Tuning a nanobody against a VbhA domain protein

The target is a bacterial antitoxin VbhA domain-containing protein: MPKTANGRVLERLLEPVSSSLNEEAARKLIGLRADRKAQARVEELARKCNEGELTPEERAEYETYVLAGDFIAILQAKARLLLSRRGQRA

The binder is a nanobody (VHH), starting from: EVQLVESGGGLVQPGGSLTLSCAASGFTISTFILAWYRQAPGKKRELVAYILASGGADYMKSVKGRFTISRDNAKNSVYLQMNSLRAEDTAVYYCAAKRQFTPEYYWGQGTLVTVSS

Structure prediction before any mutation:
């Protein structure tokens, strides 16, 4: 597990993108949904991780999903904050 | 059944500390994004802090340095340590969780924190 520094680095790098969002883009970001196949795959990898069953290739894949999910979550959190400050509900 | 149950709220004096807990059941939090929101009377619910699946965390400006969010995947729980509390921190605090790659939050029932002399 990367230290708390990974989330801090991602937050720092994404701040310029999030600060340029308009309301339409913010709403679309908040509503992002991966297709069902991707969702099922990440849940399968998470189960294998908890049970110690990941192969080295599966661990690399799982870590990619975690990083991508964290990236999107940061953008969504900033988008919700932007909409809240402008009096809009997310 | 998915549930989030907050606890640890109460009455505390300015400058005091309080630890909020949120126990999850019906799902495993390990890949979820977890957050604390709060809502003061007559105000909109606002994000206080979030913690990523990877463990990275961030905070609203007014609580940074005073509040710490943490997660314990083994206990299926998320926490909010609140230090140096101020009257403005008075609110109902809500635990929230979402899966990666979906927009829907699960919400707890809330726990009241009152900061008053």
């Amino acid at each position: 597990m990367p230290k708390t520094a990974n989330g801090r680095v991602l937050e720092r790098l994404l701040e310029p993108v999030s600060s340029s969002l308009n309301e339409e883009a913010a709403r679309k970001l908040i509503g992002l949904r991966a297709d069902r196949k991707a969702q099922a795959r990440v849940e399968e990898l998470a189960r294998k991780c908890n049970e110690g069953e990941l192969t080295p290739e599966e661990r690399a894949e799982y870590e990619t999903y975690v990083l991508a999910g964290d990236f999107i979550a940061i953008l969504q959190a900033k988008a919700r904050l932007l909409l809240s400050r402008r009096g809009q509900r997310a | 059944e998915v549930q989030l149950v907050e606890s640890g709220g109460g009455l505390v004096q300015p400058g005091g500390s309080l630890t909020l807990s949120c126990a999850a059941s019906g799902f495993t939090i390990s890949t979820f994004i977890l957050a604390w929101y709060r809502q003061a009377p007559g105000k909109k619910r606002e994000l206080v802090a979030y913690i990523l699946a990877s463990g990275g965390a961030d905070y609203m400006k007014s609580v940074k340095g005073r509040f710490t969010i943490s997660r314990d995947n083994a206990k299926n729980s998320v926490y909010l340590q609140m230090n140096s509390l101020r009257a403005e921190d008075t609110a109902v605090y809500y635990c929230a969780a979402k899966r990666q790659f979906t927009p829907e939050y699960y919400w707890g029932q809330g726990t009241l924190v009152t900061v008053s002399s």

The site is mostly helical. The binder's CDR1 and CDR2 loops meet target Glu11 and the stretch from Tyr62 to Ala77, while CDR3 also reaches target Glu43 and a loop around Arg33. Numbering is sequential along each chain, with no antibody scheme, and all mutations are in the binder. The structures are computed, so every effect on binding is a prediction rather than a measurement.

1. Problem: What do aspartate 58 to asparagine and threonine 102 to aspartate do? Solution: The pair is predicted to be neutral. Asn58 replaces a like-charge encounter with target Glu11 with a hydrogen bond, and Asp102 trades packing on target Gln39 for a salt bridge to Arg33. Binder Tyr105 loses contact with target Arg80, so gains and losses may cancel. The start remains the current lead.

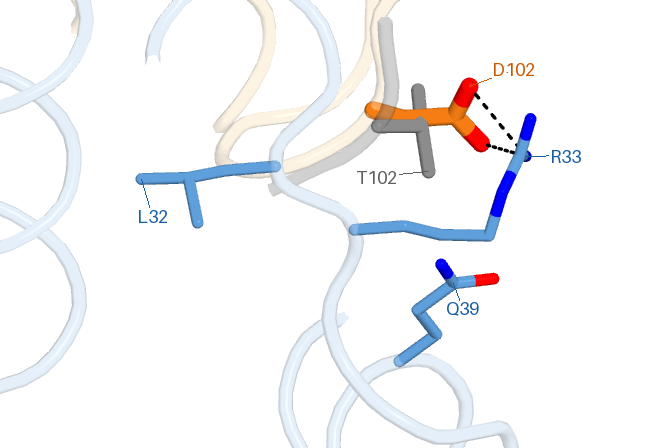
Threonine 102 to aspartate, with the old side chain gray, the new one orange, and target Leu32, Arg33 and Gln39 blue. Here and below, any dashes link polar atoms that lie close in one sampled model; a bond that most other predictions lack is treated as absent in the text.

2. Problem: How about arginine 99 to tyrosine with tyrosine 105 to leucine? Solution: This is predicted to be deleterious, and no reliable complex emerges. Arg99 forms a salt bridge with target Glu43 that uncharged tyrosine cannot reproduce, though replacing Tyr105 against target Arg80 could also contribute.

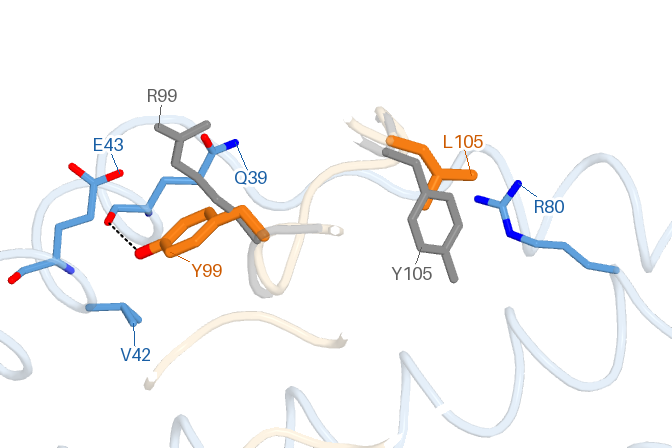
Arginine 99 to tyrosine and tyrosine 105 to leucine, with target Glu43 and Arg80.

3. Problem: What follows from leucine 52 to asparagine and proline 103 to glutamate? Solution: The combination is predicted to be deleterious, leaving the binding geometry uncertain. Leu52 lies against target Asp70 and Ile74, and Pro103 against target Gly31 and Arg33. Either polar replacement could spoil that packing.

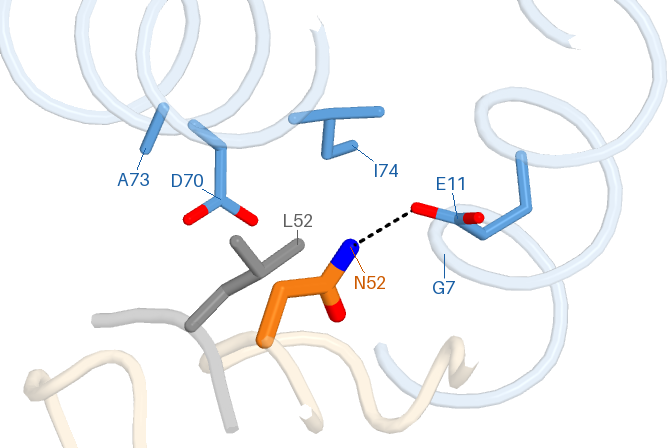
Leucine 52 to asparagine, with target Asp70, Ala73 and Ile74.

4. Problem: And threonine 102 to serine with tyrosine 105 to leucine? Solution: These are predicted to be neutral. The smaller Ser102 only grazes target Gln39, while Leu105 preserves packing against target Arg80. Tolerance of leucine here suggests that losing Arg99 is the trouble in design 2.

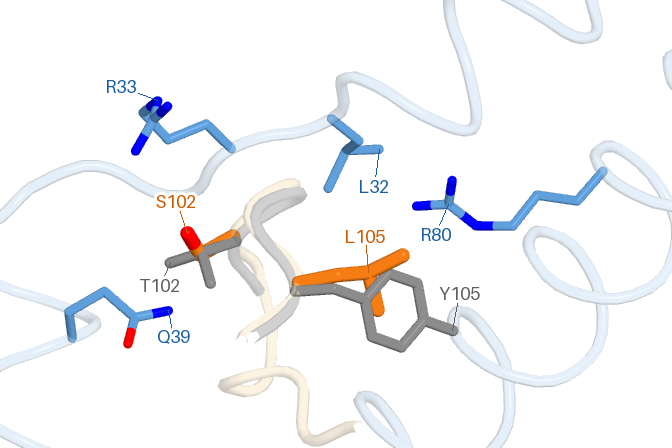
Threonine 102 to serine and tyrosine 105 to leucine, with target Gln39 and Arg80.

5. Problem: How do glutamine 100 to arginine and phenylalanine 101 to isoleucine fare? Solution: They are predicted to be deleterious, with no dependable pose. Phe101 nestles among target Ala34, Tyr65, Ala68, Gly69 and Ile72, a largely nonpolar pocket that isoleucine may fill poorly. Arginine also brings charge where Gln100 meets target Gly69.

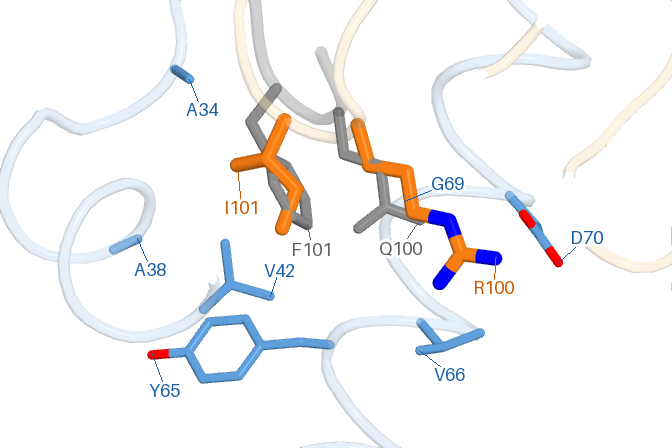
Glutamine 100 to arginine and phenylalanine 101 to isoleucine, with target Ala34, Tyr65 and Gly69.

6. Problem: What about isoleucine 33 to threonine and phenylalanine 101 to tryptophan? Solution: The effect is predicted to be neutral. Trp101 keeps the backbone hydrogen bond to target Ala34 but loses packing on Tyr65 and Ile72. Thr33 makes less contact with target Ala73, while binder Leu47 gains contact with target Leu81. The pocket seems to accept another aromatic ring.

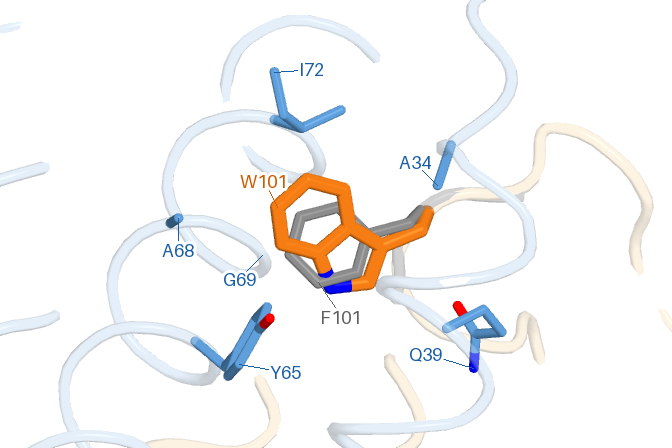
Phenylalanine 101 to tryptophan, with target Ala34, Ala68 and Gly69.

7. Problem: What happens with arginine 99 to glutamine and proline 103 to methionine? Solution: Together they are predicted to be deleterious, and the binder cannot be placed confidently. Glutamine lacks the charge that pairs with target Glu43, and removing proline may loosen CDR3 beside target Gly31 and Arg33.

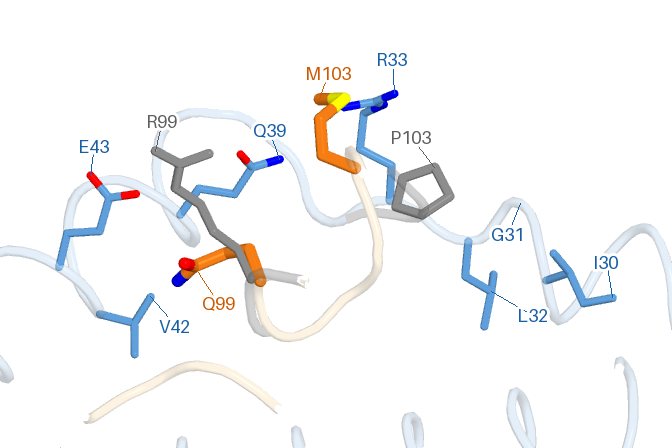
Arginine 99 to glutamine and proline 103 to methionine, overlaid on the earlier pose with target Gly31, Arg33 and Glu43.

8. Problem: What does alanine 53 to valine do? Solution: It is predicted to be beneficial. Val53 retains the backbone hydrogen bond to target Asp70 and adds packing against Val66. Its two extra methyl groups probably cover nonpolar surface that alanine cannot reach. This becomes the current lead.

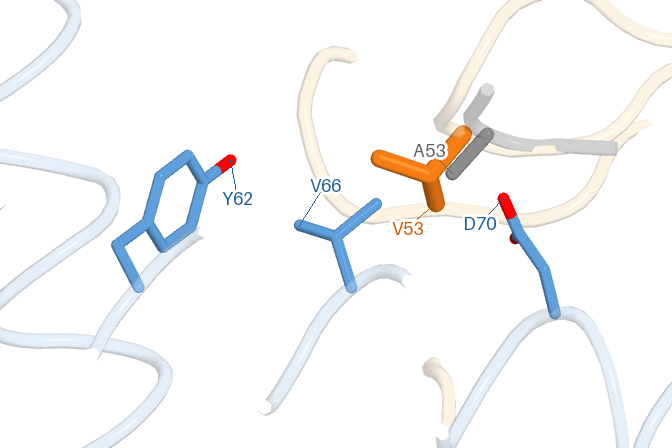
Alanine 53 to valine, with target Tyr62, Val66 and Asp70.

9. Problem: How about glutamine 100 to asparagine with threonine 102 to aspartate? Solution: This pairing is predicted to be deleterious. In the current lead, Gln100 hydrogen-bonds to target Asp70 and the Val66 backbone. The shorter Asn100 instead bonds through its backbone to target Gln39. Asp102 bridges to target Arg33 as in neutral design 1, so suspicion falls on Asn100, without proof.

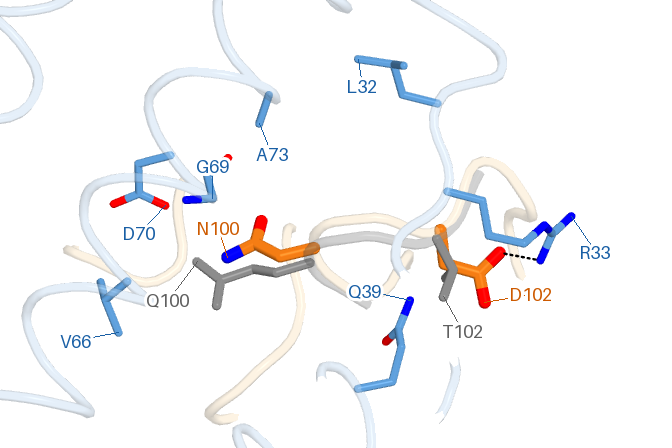
Glutamine 100 to asparagine and threonine 102 to aspartate, with target Arg33, Gln39 and Asp70.

10. Problem: What comes of serine 54 to tyrosine? Solution: The mutation is predicted to be deleterious. Ser54 hydrogen-bonds to target Asp70 through both backbone and side chain, whereas Tyr54 keeps only the backbone bond. New contacts, including packing on target Lys3 and Val66, apparently fail to compensate.

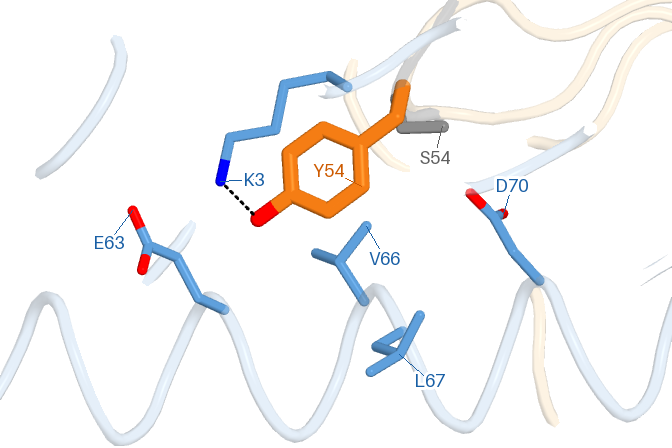
Serine 54 to tyrosine, with target Lys3, Val66 and Asp70.

11. Problem: And glutamine 100 to leucine with tyrosine 105 to valine? Solution: These are predicted to be beneficial. Leu100 gives up glutamine's hydrogen bonds but stays against target Gly69, and Val105 only brushes target Arg80, as Tyr105 does in design 8. Binder Thr31 and Tyr50 gain hydrogen bonds to target Glu43 and Glu11, respectively. Leucine may suit the helix surface that glycine leaves open, but neither mutation is isolated. Both join the current lead.

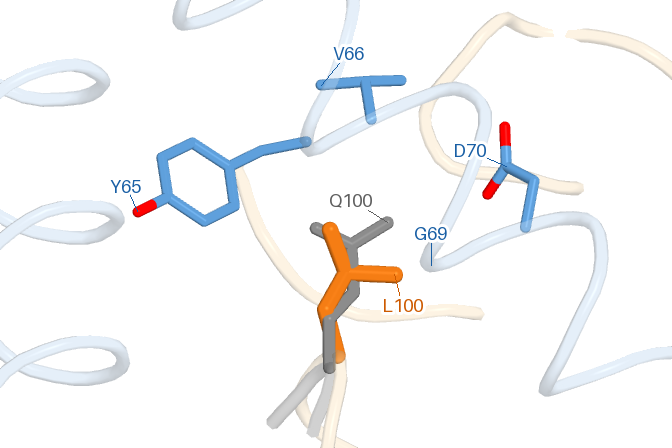
Glutamine 100 to leucine, with target Val66, Gly69 and Asp70.

12. Problem: What do arginine 99 to asparagine and phenylalanine 101 to tryptophan do? Solution: They are predicted to be strongly deleterious, yielding no trustworthy complex. Since design 6 tolerates Trp101, the lost salt bridge to target Glu43 is the likelier cause.

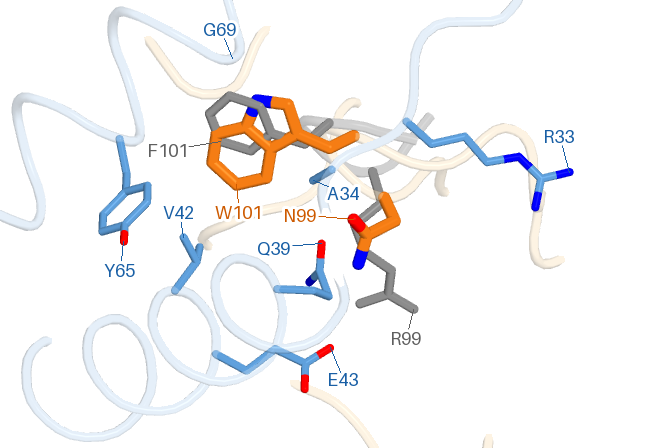
Arginine 99 to asparagine and phenylalanine 101 to tryptophan, with target Ala34, Glu43 and Tyr65.

13. Problem: How do alanine 57 to glycine and lysine 98 to arginine fare? Solution: The change is predicted to be neutral and is not kept. Position 57 makes only glancing contact either way. Arg98 preserves the hydrogen bond to target Gln76 but sits near the like-charged Arg80, offering no evident advantage over lysine.

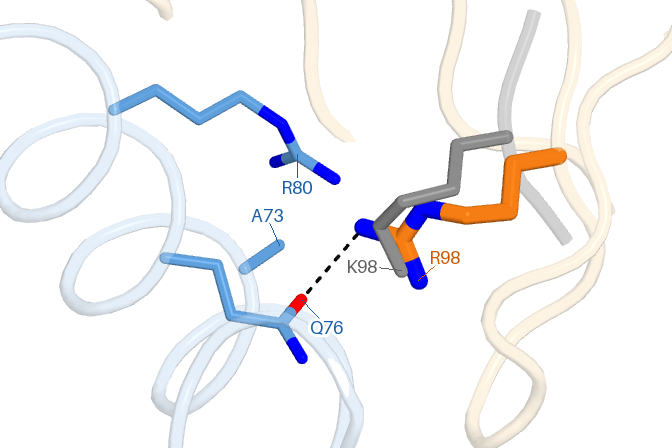
Lysine 98 to arginine, with target Ala73, Gln76 and Arg80.

14. Problem: What about phenylalanine 101 to valine? Solution: This single mutation is predicted to be strongly deleterious, and the pose becomes uncertain. Valine is probably too small to span the pocket between target Ala34, Val42, Tyr65 and Ile72 as the ring does.

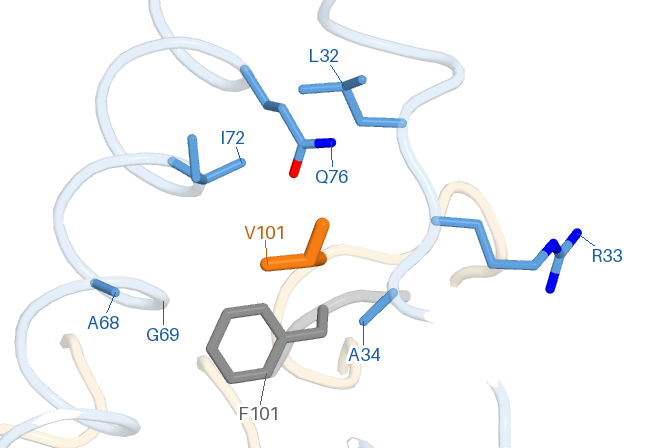
Phenylalanine 101 to valine, with target Ala34, Ala68 and Ile72.

15. Problem: What follows from aspartate 58 to asparagine and threonine 102 to leucine? Solution: The pair is predicted to be beneficial. Asn58 rests against target Glu11 without charge repulsion, and Leu102 packs against target Arg33 and Gln39, which Thr102 only skims. Asn58 also appears in neutral design 1, hinting that leucine's reach matters, though the backgrounds differ. Both enter the current lead.

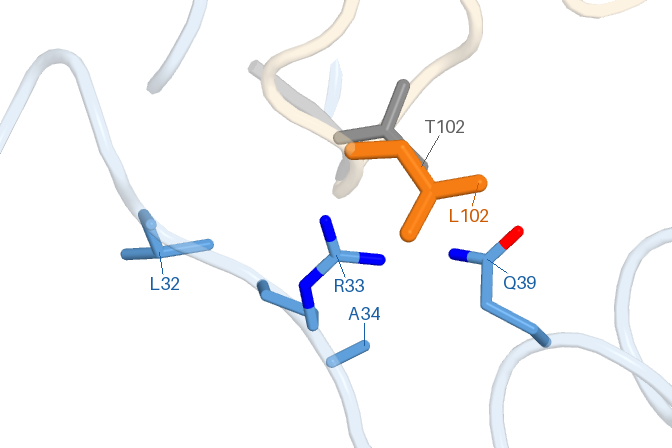
Threonine 102 to leucine, with target Arg33 and Gln39.

16. Problem: What does leucine 52 to arginine do? Solution: It is predicted to be strongly deleterious, with no convincing bound arrangement. Although target Asp70 offers an opposite charge, leucine's compact, nonpolar fit against target Ile74 seems to matter more.

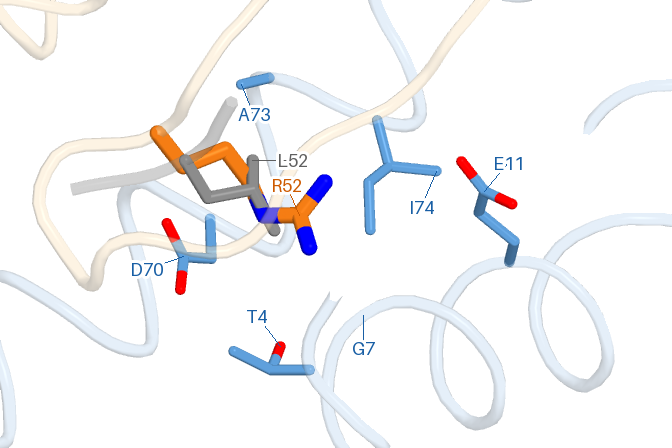
Leucine 52 to arginine, with target Glu11, Asp70 and Ile74.

17. Problem: How about threonine 31 to lysine with leucine 52 to tryptophan? Solution: The combination is predicted to be strongly deleterious, leaving the binder's placement unresolved. Tryptophan may be too bulky for leucine's spot on target Asp70 and Ile74, while lysine may disrupt the hydrogen bond from Thr31 to target Glu43.

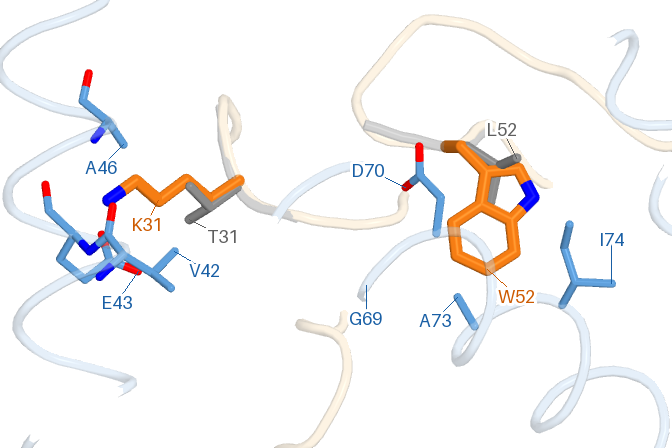
Threonine 31 to lysine and leucine 52 to tryptophan, overlaid on the earlier pose with target Glu43, Asp70 and Ile74.

18. Problem: And leucine 100 to phenylalanine with valine 105 to isoleucine? Solution: These are predicted to be strongly deleterious. Phe100 leaves target Gly69 for Leu32, Arg33, Ala34 and Ile72, while Ile105 makes no consistent contact. Binder Arg99 loses its salt bridge to target Glu43, suggesting that CDR3 shifts.

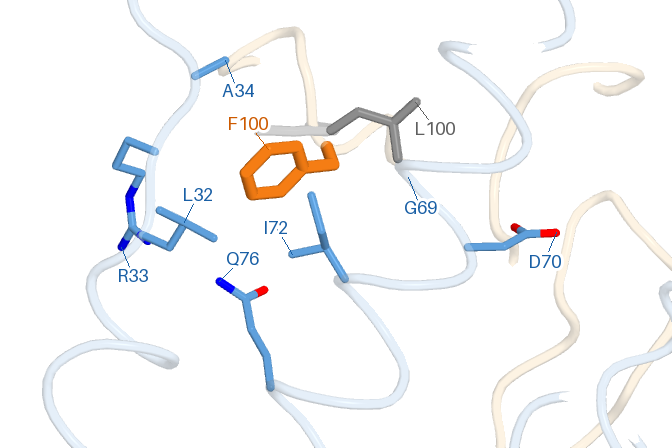
Leucine 100 to phenylalanine, with target Leu32, Ala34, Gly69 and Ile72.

19. Problem: What happens with leucine 100 to lysine and phenylalanine 101 to leucine? Solution: The result is predicted to be strongly deleterious, without a reliable pose. Placing charge against target Gly69 and taking the ring from the neighboring pocket could each be responsible.

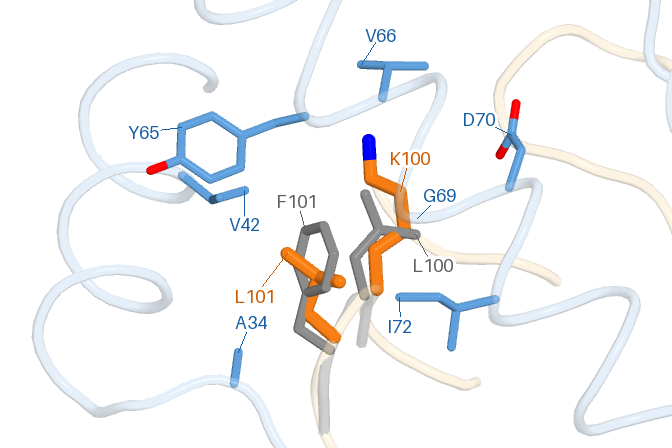
Leucine 100 to lysine and phenylalanine 101 to leucine, with target Tyr65, Gly69 and Ile72.

The best overall is design 15, which carries Val53, Asn58, Leu100, Leu102 and Val105. It has a confidently modeled interface and is predicted to be far better than the start: EVQLVESGGGLVQPGGSLTLSCAASGFTISTFILAWYRQAPGKKRELVAYILVSGGANYMKSVKGRFTISRDNAKNSVYLQMNSLRAEDTAVYYCAAKRLFLPEVYWGQGTLVTVSS

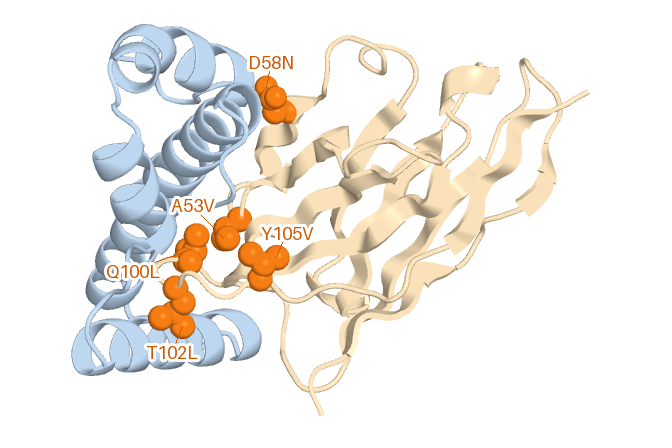
The final complex, with the target pale blue, the binder pale orange and side chains that differ from the start as orange spheres.

So what does this target want? In CDR3, the predictions favor an aromatic ring at binder position 101 for the pocket beside target Ala34, and arginine at 99 to pair with target Glu43. Leucines at 100 and 102 suit the flanking surface, although each arrives with a partner mutation. Binder Lys98, Pro103 and Glu104 add contacts to target Gln76, Gly31 and Arg33, respectively, while position 105 accepts several side chains.

In CDR2, the predictions favor leucine at 52 against target Ile74, valine at 53 against target Val66, serine at 54 bonded to target Asp70, and perhaps an uncharged residue at 58 beside target Glu11. They argue against losing the charge at 99, aliphatic replacements at 101, polar or bulky residues at 52, and tyrosine at 54. On the less certain evidence of paired mutations, they also disfavor asparagine, phenylalanine or a positive charge at 100.